The starting design is an 84-residue minibinder that lays the face of a β-sheet against its target, a DUF1918 domain-containing protein from Micrococcaceae.

Starting design: MTLKEVFEEAKKVFEEVAKKMKEPVTLSSTLVDDGILLDLNSKTKFLRFAGTKSGRFILQSNSEEFDEAEEKLKELMEKYKEEQ

Target: MKFKLGDPVRVIATPSRFFDMVGAVCDVDRHHPLLPYQVTGLEGRPLWFGPNELILAEHQMEEAS

Predicted starting complex, target first:
Amino acid sequence: MKFKLGDPVRVIATPSRFFDMVGAVCDVDRHHPLLPYQVTGLEGRPLWFGPNELILAEHQMEEAS
Amino acid sequence: MTLKEVFEEAKKVFEEVAKKMKEPVTLSSTLVDDGILLDLNSKTKFLRFAGTKSGRFILQSNSEEFDEAEEKLKELMEKYKEEQ
């Protein structure tokens, strides 16, 4: 899988309401062909995303500009 | 009713919603052998409908203006499940 439970992820696609927001992977459904990742921390409820809609948010403290 | 037929009917629902929107929207759709996904997005609103061949569906939105469309999509989900 591209992401695992607990990974911090940034939304880079749809829904655009959440674009550039960061959440955490709280569930993985390996059997879902399109939306295997559930992400929490974006709104009051967890939402499902595809692998191409997220990237790892590993640069939470960026020094370079 | 097949998953492809659900997809085609759902596209009609999303297109109807898009015609009524007061702001620019992006429609996208994906059909693969065992899954479907339809998205409508604007700066403030979204409607997301996804389904699998096994009959697992996801329906998400953030606005009451999609309530009618959601009812139609729920009817499609139920038809698919009944005919499996």
């Amino acid at each position: 899988m591209k992401f695992k439970l607990g990974d911090p992820v940034r939304v880079i696609a749809t829904p655009s309401r959440f674009f550039d927001m960061v959440g955490a992977v709280c569930d993985v459904d390996r059997h879902h062909p399109l939306l295997p990742y559930q992400v929490t921390g974006l709104e009051g409820r967890p939402l499902w995303f595809g692998p191409n809609e997220l990237i790892l948010a590993e640069h939470q403290m960026e020094e370079a500009s | 009713m097949t998953l492809k037929e659900v997809f085609e009917e759902a596209k009609k629902v999303f297109e109807e919603v898009a015609k009524k929107m007061k702001e620019p929207v992006t429609l996208s759709s994906t059909l693969v052998d065992d899954g479907i996904l339809l998205d409508l997005n604007s700066k403030t609103k979204f409607l997301r409908f996804a389904g699998t061949k096994s009959g697992r569906f996801i329906l998400q939105s953030n606005s009451e203006e999609f309530d009618e469309a959601e009812e139609k999509l729920k009817e499609l989900m139920e038809k698919y499940k009944e005919e499996q």

All structures and outcomes here come from computation, and none has been measured in an experiment.

In the binder's third strand, Arg48 rests against target Leu35, hydrogen-bonds to the backbone of target Trp48 and forms a salt bridge with target Glu53. Binder Asp39 lies close to that same glutamate, although both are negative. Binder Leu37, Ala50 and Ile58 also gather around target Leu35, while binder Gln60 meets target Leu47 and hydrogen-bonds to the Trp48 backbone. Elsewhere, binder Asp34 and Thr52 touch target Pro33, and binder Asn41 and Phe46 contact target Pro15 and Phe18, respectively.

Each trial mutates the parent sequence, meaning the best design so far, and is compared with it. Only improvements are carried forward.

Q: Is complex formation predicted to be favoured or disfavoured by mutating binder Lys43 to Trp?

A: Neither; it is about the same. Lysine and tryptophan both only graze target Arg17 from this loop. A large aromatic ring generally needs a surface to lie against, and it seems to find none here.

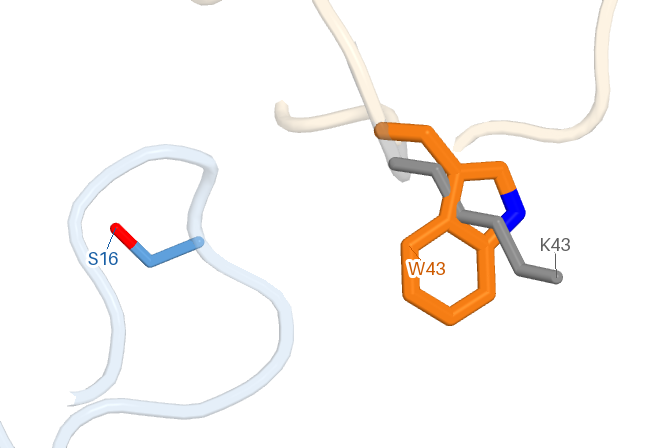
Binder Lys43 to Trp near target Ser16, with the old side chain in gray, the new one in orange and the target in blue. The close-ups each come from a single predicted structure, whose polar contacts are dashed; only those that persist from model to model count as bonds in the text.

Q: Is predicted binding enhanced by the variant combining binder Gly35 to Trp and Arg48 to Lys?

A: No, it is greatly diminished. Gly35 lightly brushes target Pro33 and Leu34 in the parent sequence, but the variant cannot be placed reliably on the target. Lysine keeps arginine's charge without its broad hydrogen-bonding group, and tryptophan adds considerable bulk, so either could be responsible.

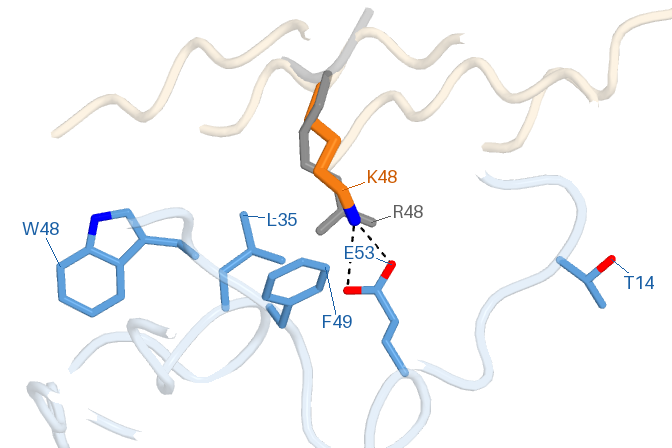
Binder Arg48 to Lys, with target Leu35, Trp48 and Glu53.

Q: Is the target expected to be bound less tightly after binder Asp39 to Leu?

A: Yes, far less tightly. Removing a negative charge beside target Glu53 might look helpful, yet no dependable binding pose remains. The target contacts do not explain this, though the aspartate might help position binder Arg48 on the neighbouring strand.

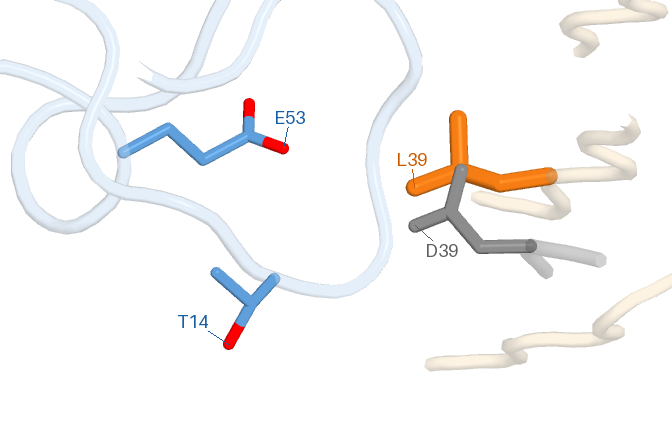
Binder Asp39 to Leu, with target Thr14 and Glu53.

Q: Does binder Asn41 to Glu favour or disfavour the modelled complex?

A: Neither; formation is essentially unaffected. Glutamate keeps the contact with target Pro15 and adds hydrogen bonds to the side chain and backbone of target Ser16, while binder Gln60 settles against target Trp48. The cost of immobilising a long, flexible side chain may offset these gains.

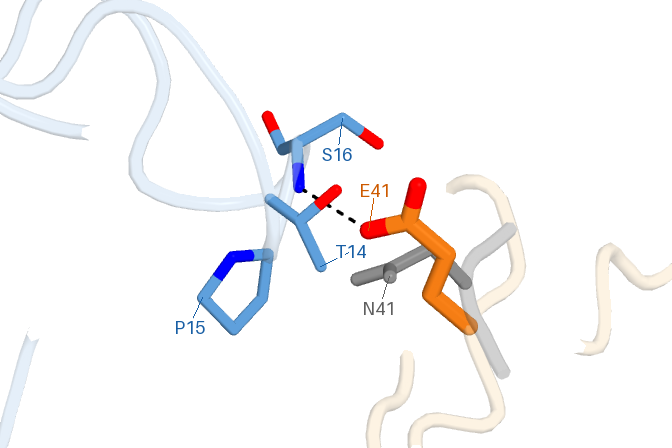
Binder Asn41 to Glu, with target Thr14, Pro15 and Ser16.

Q: Is computed binding enhanced by mutating binder Asp34 to Val?

A: No, it is essentially unaltered. Both side chains lean on target Pro33, which suggests that this loop contact does not depend on a charge.

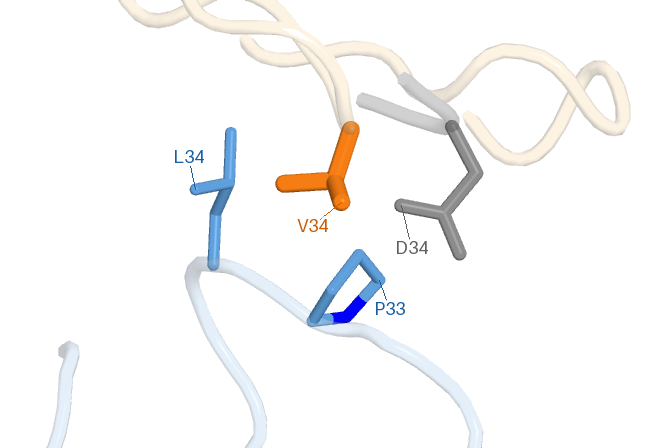
Binder Asp34 to Val, with target Pro33 and Leu34.

Q: Will the target be bound less tightly, in the prediction, after binder Val32 to Trp and Leu37 to Tyr?

A: Yes, much less tightly. In the parent sequence, Val32 skims target Leu34 and Leu37 sits against target Leu35. With both enlarged, the binder's placement becomes uncertain. The rings may crowd this target loop, but their separate effects are unknown.

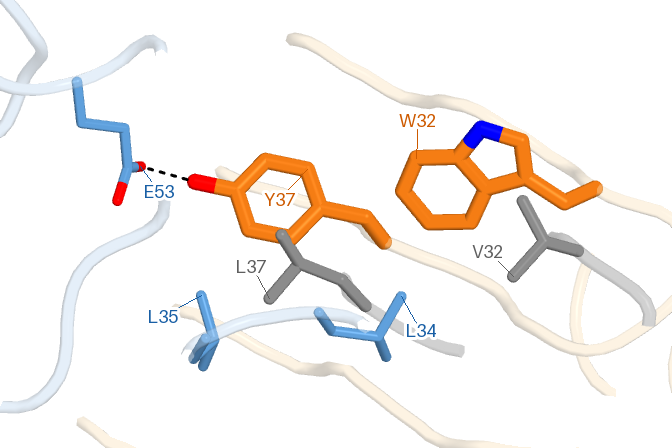
Binder Val32 to Trp and Leu37 to Tyr, with target Leu34, Leu35 and Glu53.

Q: Is predicted complex formation favoured or disfavoured by binder Arg48 to Ala?

A: Disfavoured. A methyl group can supply neither the salt bridge to target Glu53 nor the hydrogen bond to the target Trp48 backbone, and no reliable pose emerges. As this mutation stands alone, it suggests that the arginine helps anchor the complex.

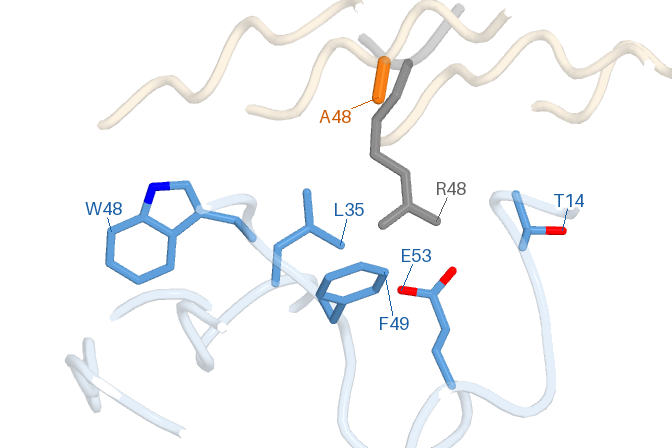
Binder Arg48 to Ala, with target Leu35, Trp48 and Glu53.

Q: Is modelled binding enhanced by the binder's Ile58 to Leu variant?

A: No, it stays about level. Isoleucine touches target Leu35 and Trp48, whereas leucine keeps only Trp48. This fourth-strand position appears to tolerate a small change in hydrophobic shape.

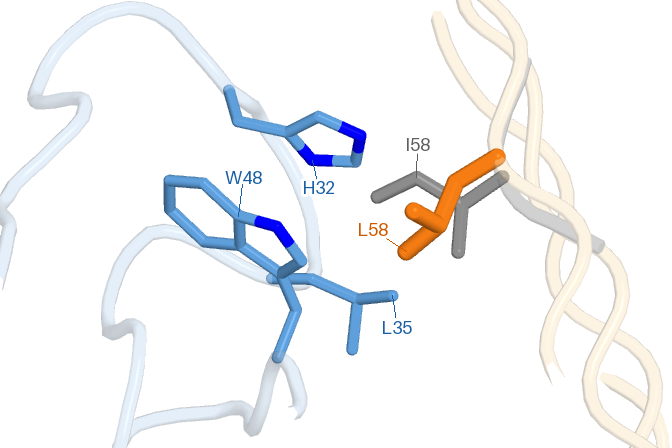
Binder Ile58 to Leu, with target His32, Leu35 and Trp48.

Q: Is the target predicted to be held less tightly after binder Asn41 to Tyr and Arg48 to Ser?

A: Yes, far less tightly. The variant has no trustworthy pose from which to read contacts. Serine is probably too short to span target Trp48 and Glu53 as arginine does, and tyrosine may also fit poorly where asparagine meets target Pro15.

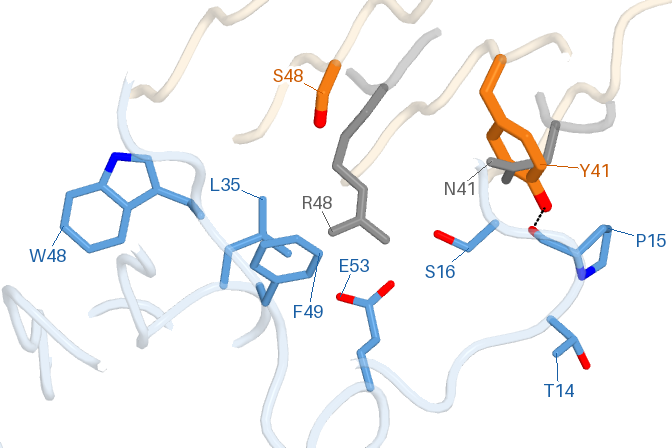
Binder Asn41 to Tyr and Arg48 to Ser, with target Pro15, Ser16, Trp48 and Glu53.

Q: Is the computed complex favoured or disfavoured by binder Gly35 to Val together with Arg48 to Tyr?

A: Strongly disfavoured. Valine adds a branched side chain where glycine just reaches target Pro33 and Leu34, and tyrosine removes the charge that pairs with target Glu53. The binding geometry is left unresolved, and this trial alone cannot divide the blame.

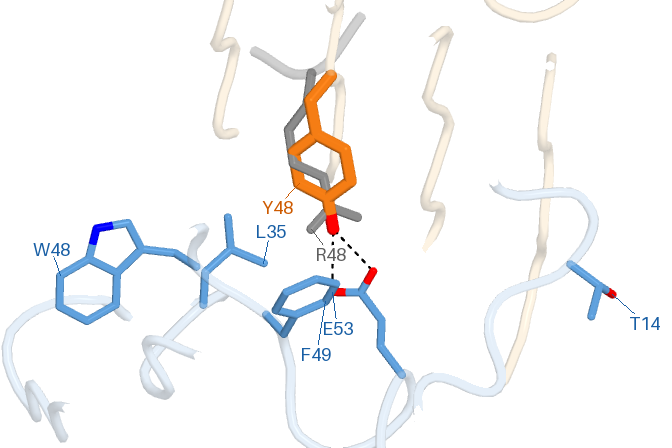
Binder Arg48 to Tyr, with target Leu35, Trp48 and Glu53.

Q: Is predicted binding enhanced by binder Arg48 to Tyr on its own?

A: No, it is sharply diminished. Even with binder Gly35 intact, there is no dependable pose, so the tyrosine is enough to cause a large loss. Its ring and hydroxyl apparently cannot replace arginine's bonds to target Trp48 and Glu53. Whether the valine is harmless remains unknown.

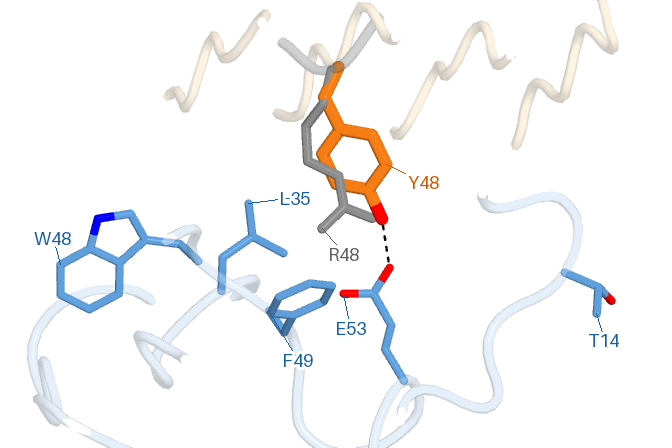
Binder Arg48 to Tyr, with target Thr14, Leu35, Trp48, Phe49 and Glu53.

Q: Is the target expected to be bound less tightly after binder Gln60 to Glu?

A: No, more tightly, and Glu60 joins the parent sequence. Like glutamine, it rests on target Leu47 and hydrogen-bonds to the target Trp48 backbone, so the contacts alone do not explain the gain. The two have nearly the same shape, but a charged carboxylate may accept that hydrogen bond more strongly.

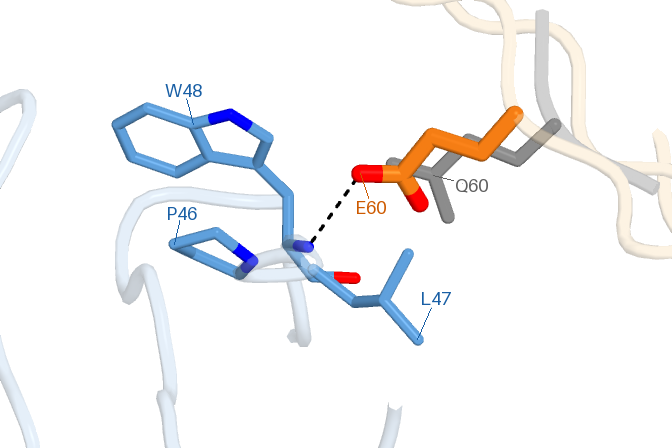
Binder Gln60 to Glu, with target Pro46, Leu47 and Trp48.

Q: Do binder Gly35 to Ala and Glu60 to Arg together favour or disfavour the modelled complex?

A: They disfavour it heavily, and the binder can no longer be placed with confidence. Arginine reverses the charge beside target Leu47 and Trp48 and replaces a hydrogen-bond acceptor with a donor. That is a plausible cause, although the added methyl near target Pro33 and Leu34 could contribute.

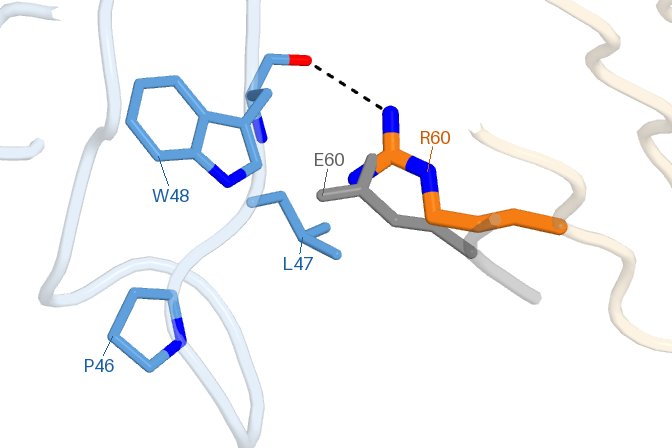
Binder Glu60 to Arg, with target Pro46, Leu47 and Trp48.

Q: Is computed binding enhanced by the binder's Asn41 to Asp variant?

A: Yes, it is enhanced, and the parent sequence now carries Asp41 alongside Glu60. Where asparagine touches only target Pro15, aspartate lies against Thr14, Pro15 and Ser16 and hydrogen-bonds to the serine's backbone and hydroxyl. Binder Arg48 also gains a hydrogen bond to target Thr14. A short acidic side chain seems well suited to this spot, where a target loop enters a helix and backbone NH groups are typically exposed.

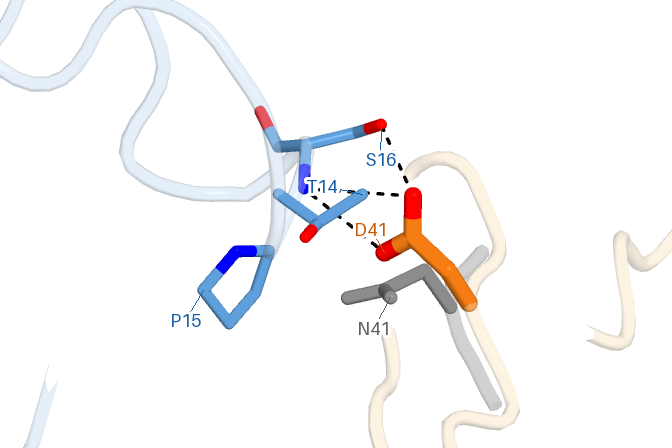
Binder Asn41 to Asp, with target Thr14, Pro15 and Ser16.

Q: Will the target be bound less tightly, as modelled, after binder Asp41 to Ile and Lys43 to Gln?

A: Yes, less tightly. Isoleucine still touches target Pro15 and Ser16 but loses the hydrogen bonds, while position 43 stays at the fringe. Binder Arg48 loses its bond to target Thr14 and binder Phe46 leaves target Pro15, although the binder Thr44 backbone gains a hydrogen bond to target Arg17. The missing aspartate is the likelier cause, but the mutations are not separated.

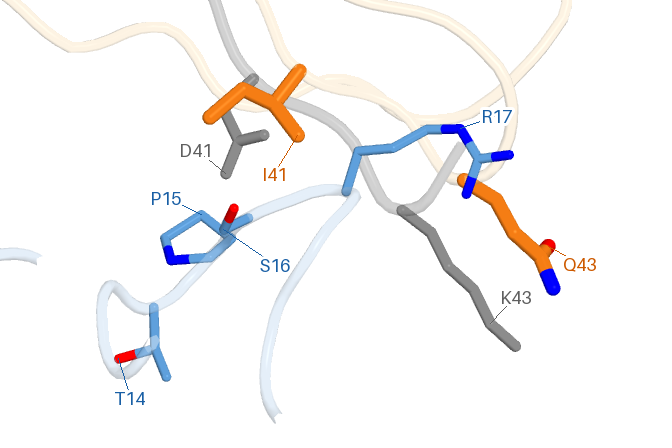
Binder Asp41 to Ile and Lys43 to Gln, with target Thr14, Pro15, Ser16 and Arg17.

Q: Is complex formation predicted to be favoured or disfavoured by binder Arg48 to Leu?

A: Strongly disfavoured, with no reliable pose. Leucine could in principle keep a hydrophobic contact with target Leu35, but its side chain cannot bond to target Thr14, Trp48 or Glu53. Nonpolar packing alone appears insufficient here.

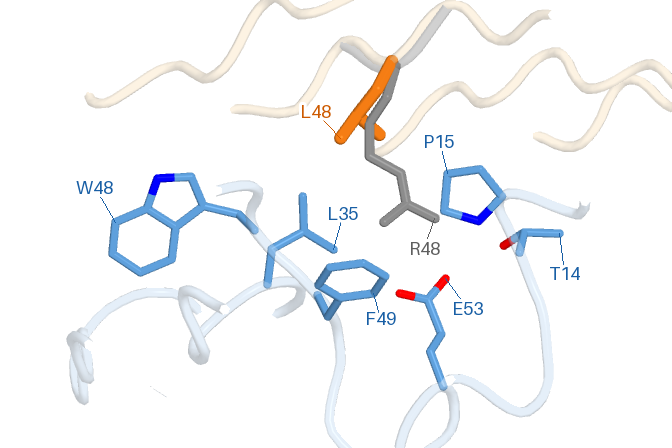
Binder Arg48 to Leu, laid onto the parent sequence's pose, with target Thr14, Leu35, Trp48 and Glu53.

Q: Is predicted binding enhanced by mutating binder Asp41 to Glu?

A: No, it is diminished. Glutamate keeps the hydrogen bond to the target Ser16 backbone but loses the one to its hydroxyl, along with the target Thr14 contact. Hydrogen bonds from binder Arg48 to target Thr14 and from the binder Ser61 backbone to target Arg45 also disappear. With charge unchanged, the extra methylene probably spoils the fit, consistent with glutamate's earlier tie with asparagine.

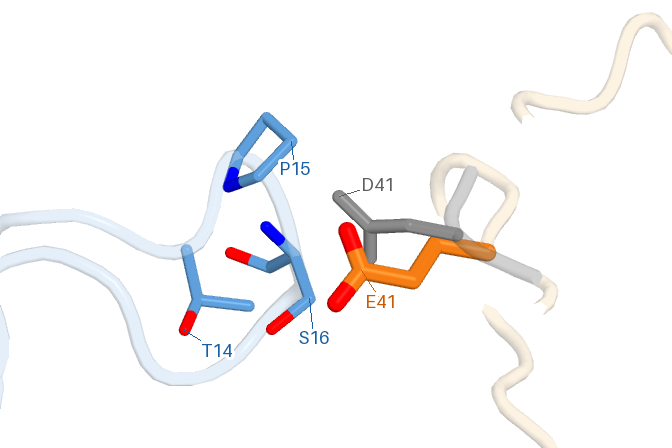
Binder Asp41 to Glu, with target Thr14, Pro15 and Ser16.

Q: Is the target expected to be held less tightly after binder Ile36 to Phe and Phe57 to Tyr?

A: No, more tightly, and both mutations are kept. Before and after, position 36 only brushes target Leu34 and position 57 makes no lasting target contact, so their own contacts offer no explanation. Binder Ile58 does gain a contact with target His32. One or both mutations may subtly adjust the sheet that presents the binding residues.

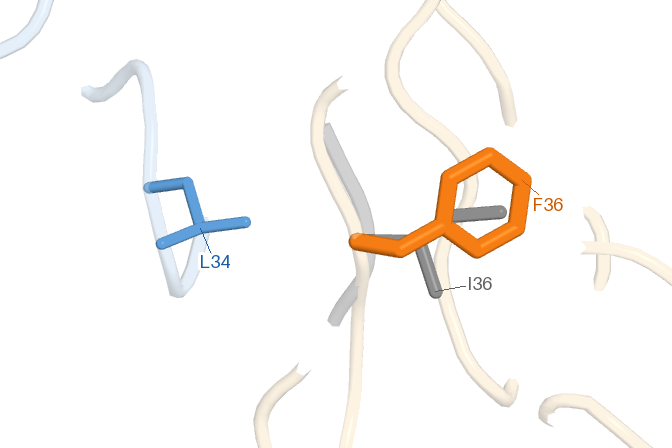
Binder Ile36 to Phe, with target Leu34.

The best design overall combines Ile36 to Phe, Asn41 to Asp, Phe57 to Tyr and Gln60 to Glu. It is predicted to bind far better than the starting design, and its interface is modelled with confidence.

Final design: MTLKEVFEEAKKVFEEVAKKMKEPVTLSSTLVDDGFLLDLDSKTKFLRFAGTKSGRYILESNSEEFDEAEEKLKELMEKYKEEQ

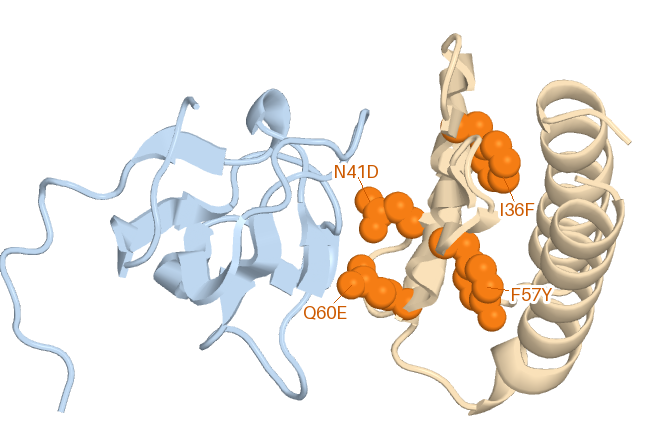
The whole final complex, with the target in pale blue, the binder in pale orange and the side chains that differ from the start as orange spheres.

Against this target, the predictions favour a sheet that presents well-fitted polar groups beside a hydrophobic patch. Binder position 48 calls for arginine, which links target Thr14, the Trp48 backbone and Glu53 while lying against Leu35. Position 41 does best with a short aspartate at target Ser16, and position 60 with glutamate at the target Trp48 backbone. Binder Asp39 is worth keeping despite the like charge nearby.

The favoured design surrounds target Leu35 with the modest aliphatic side chains of binder Leu37, Ala50 and Ile58, and sets binder Phe46 against target Pro15, Phe18 and Leu47. It also has a salt bridge from binder Arg56 to target Asp29, although positions 46, 50 and 56 are untested. Binder Phe36 and Tyr57 are favoured as a pair, probably indirectly, while the single mutations tried at 34, 43 and 58 make little difference.

The predictions argue against replacing binder Arg48, putting leucine at 39 or lengthening Asp41. With less certainty, because these changes appear only in pairs, they also discourage arginine at 60, isoleucine at 41, a side chain in place of Gly35, and large aromatic rings at 32 and 37 together.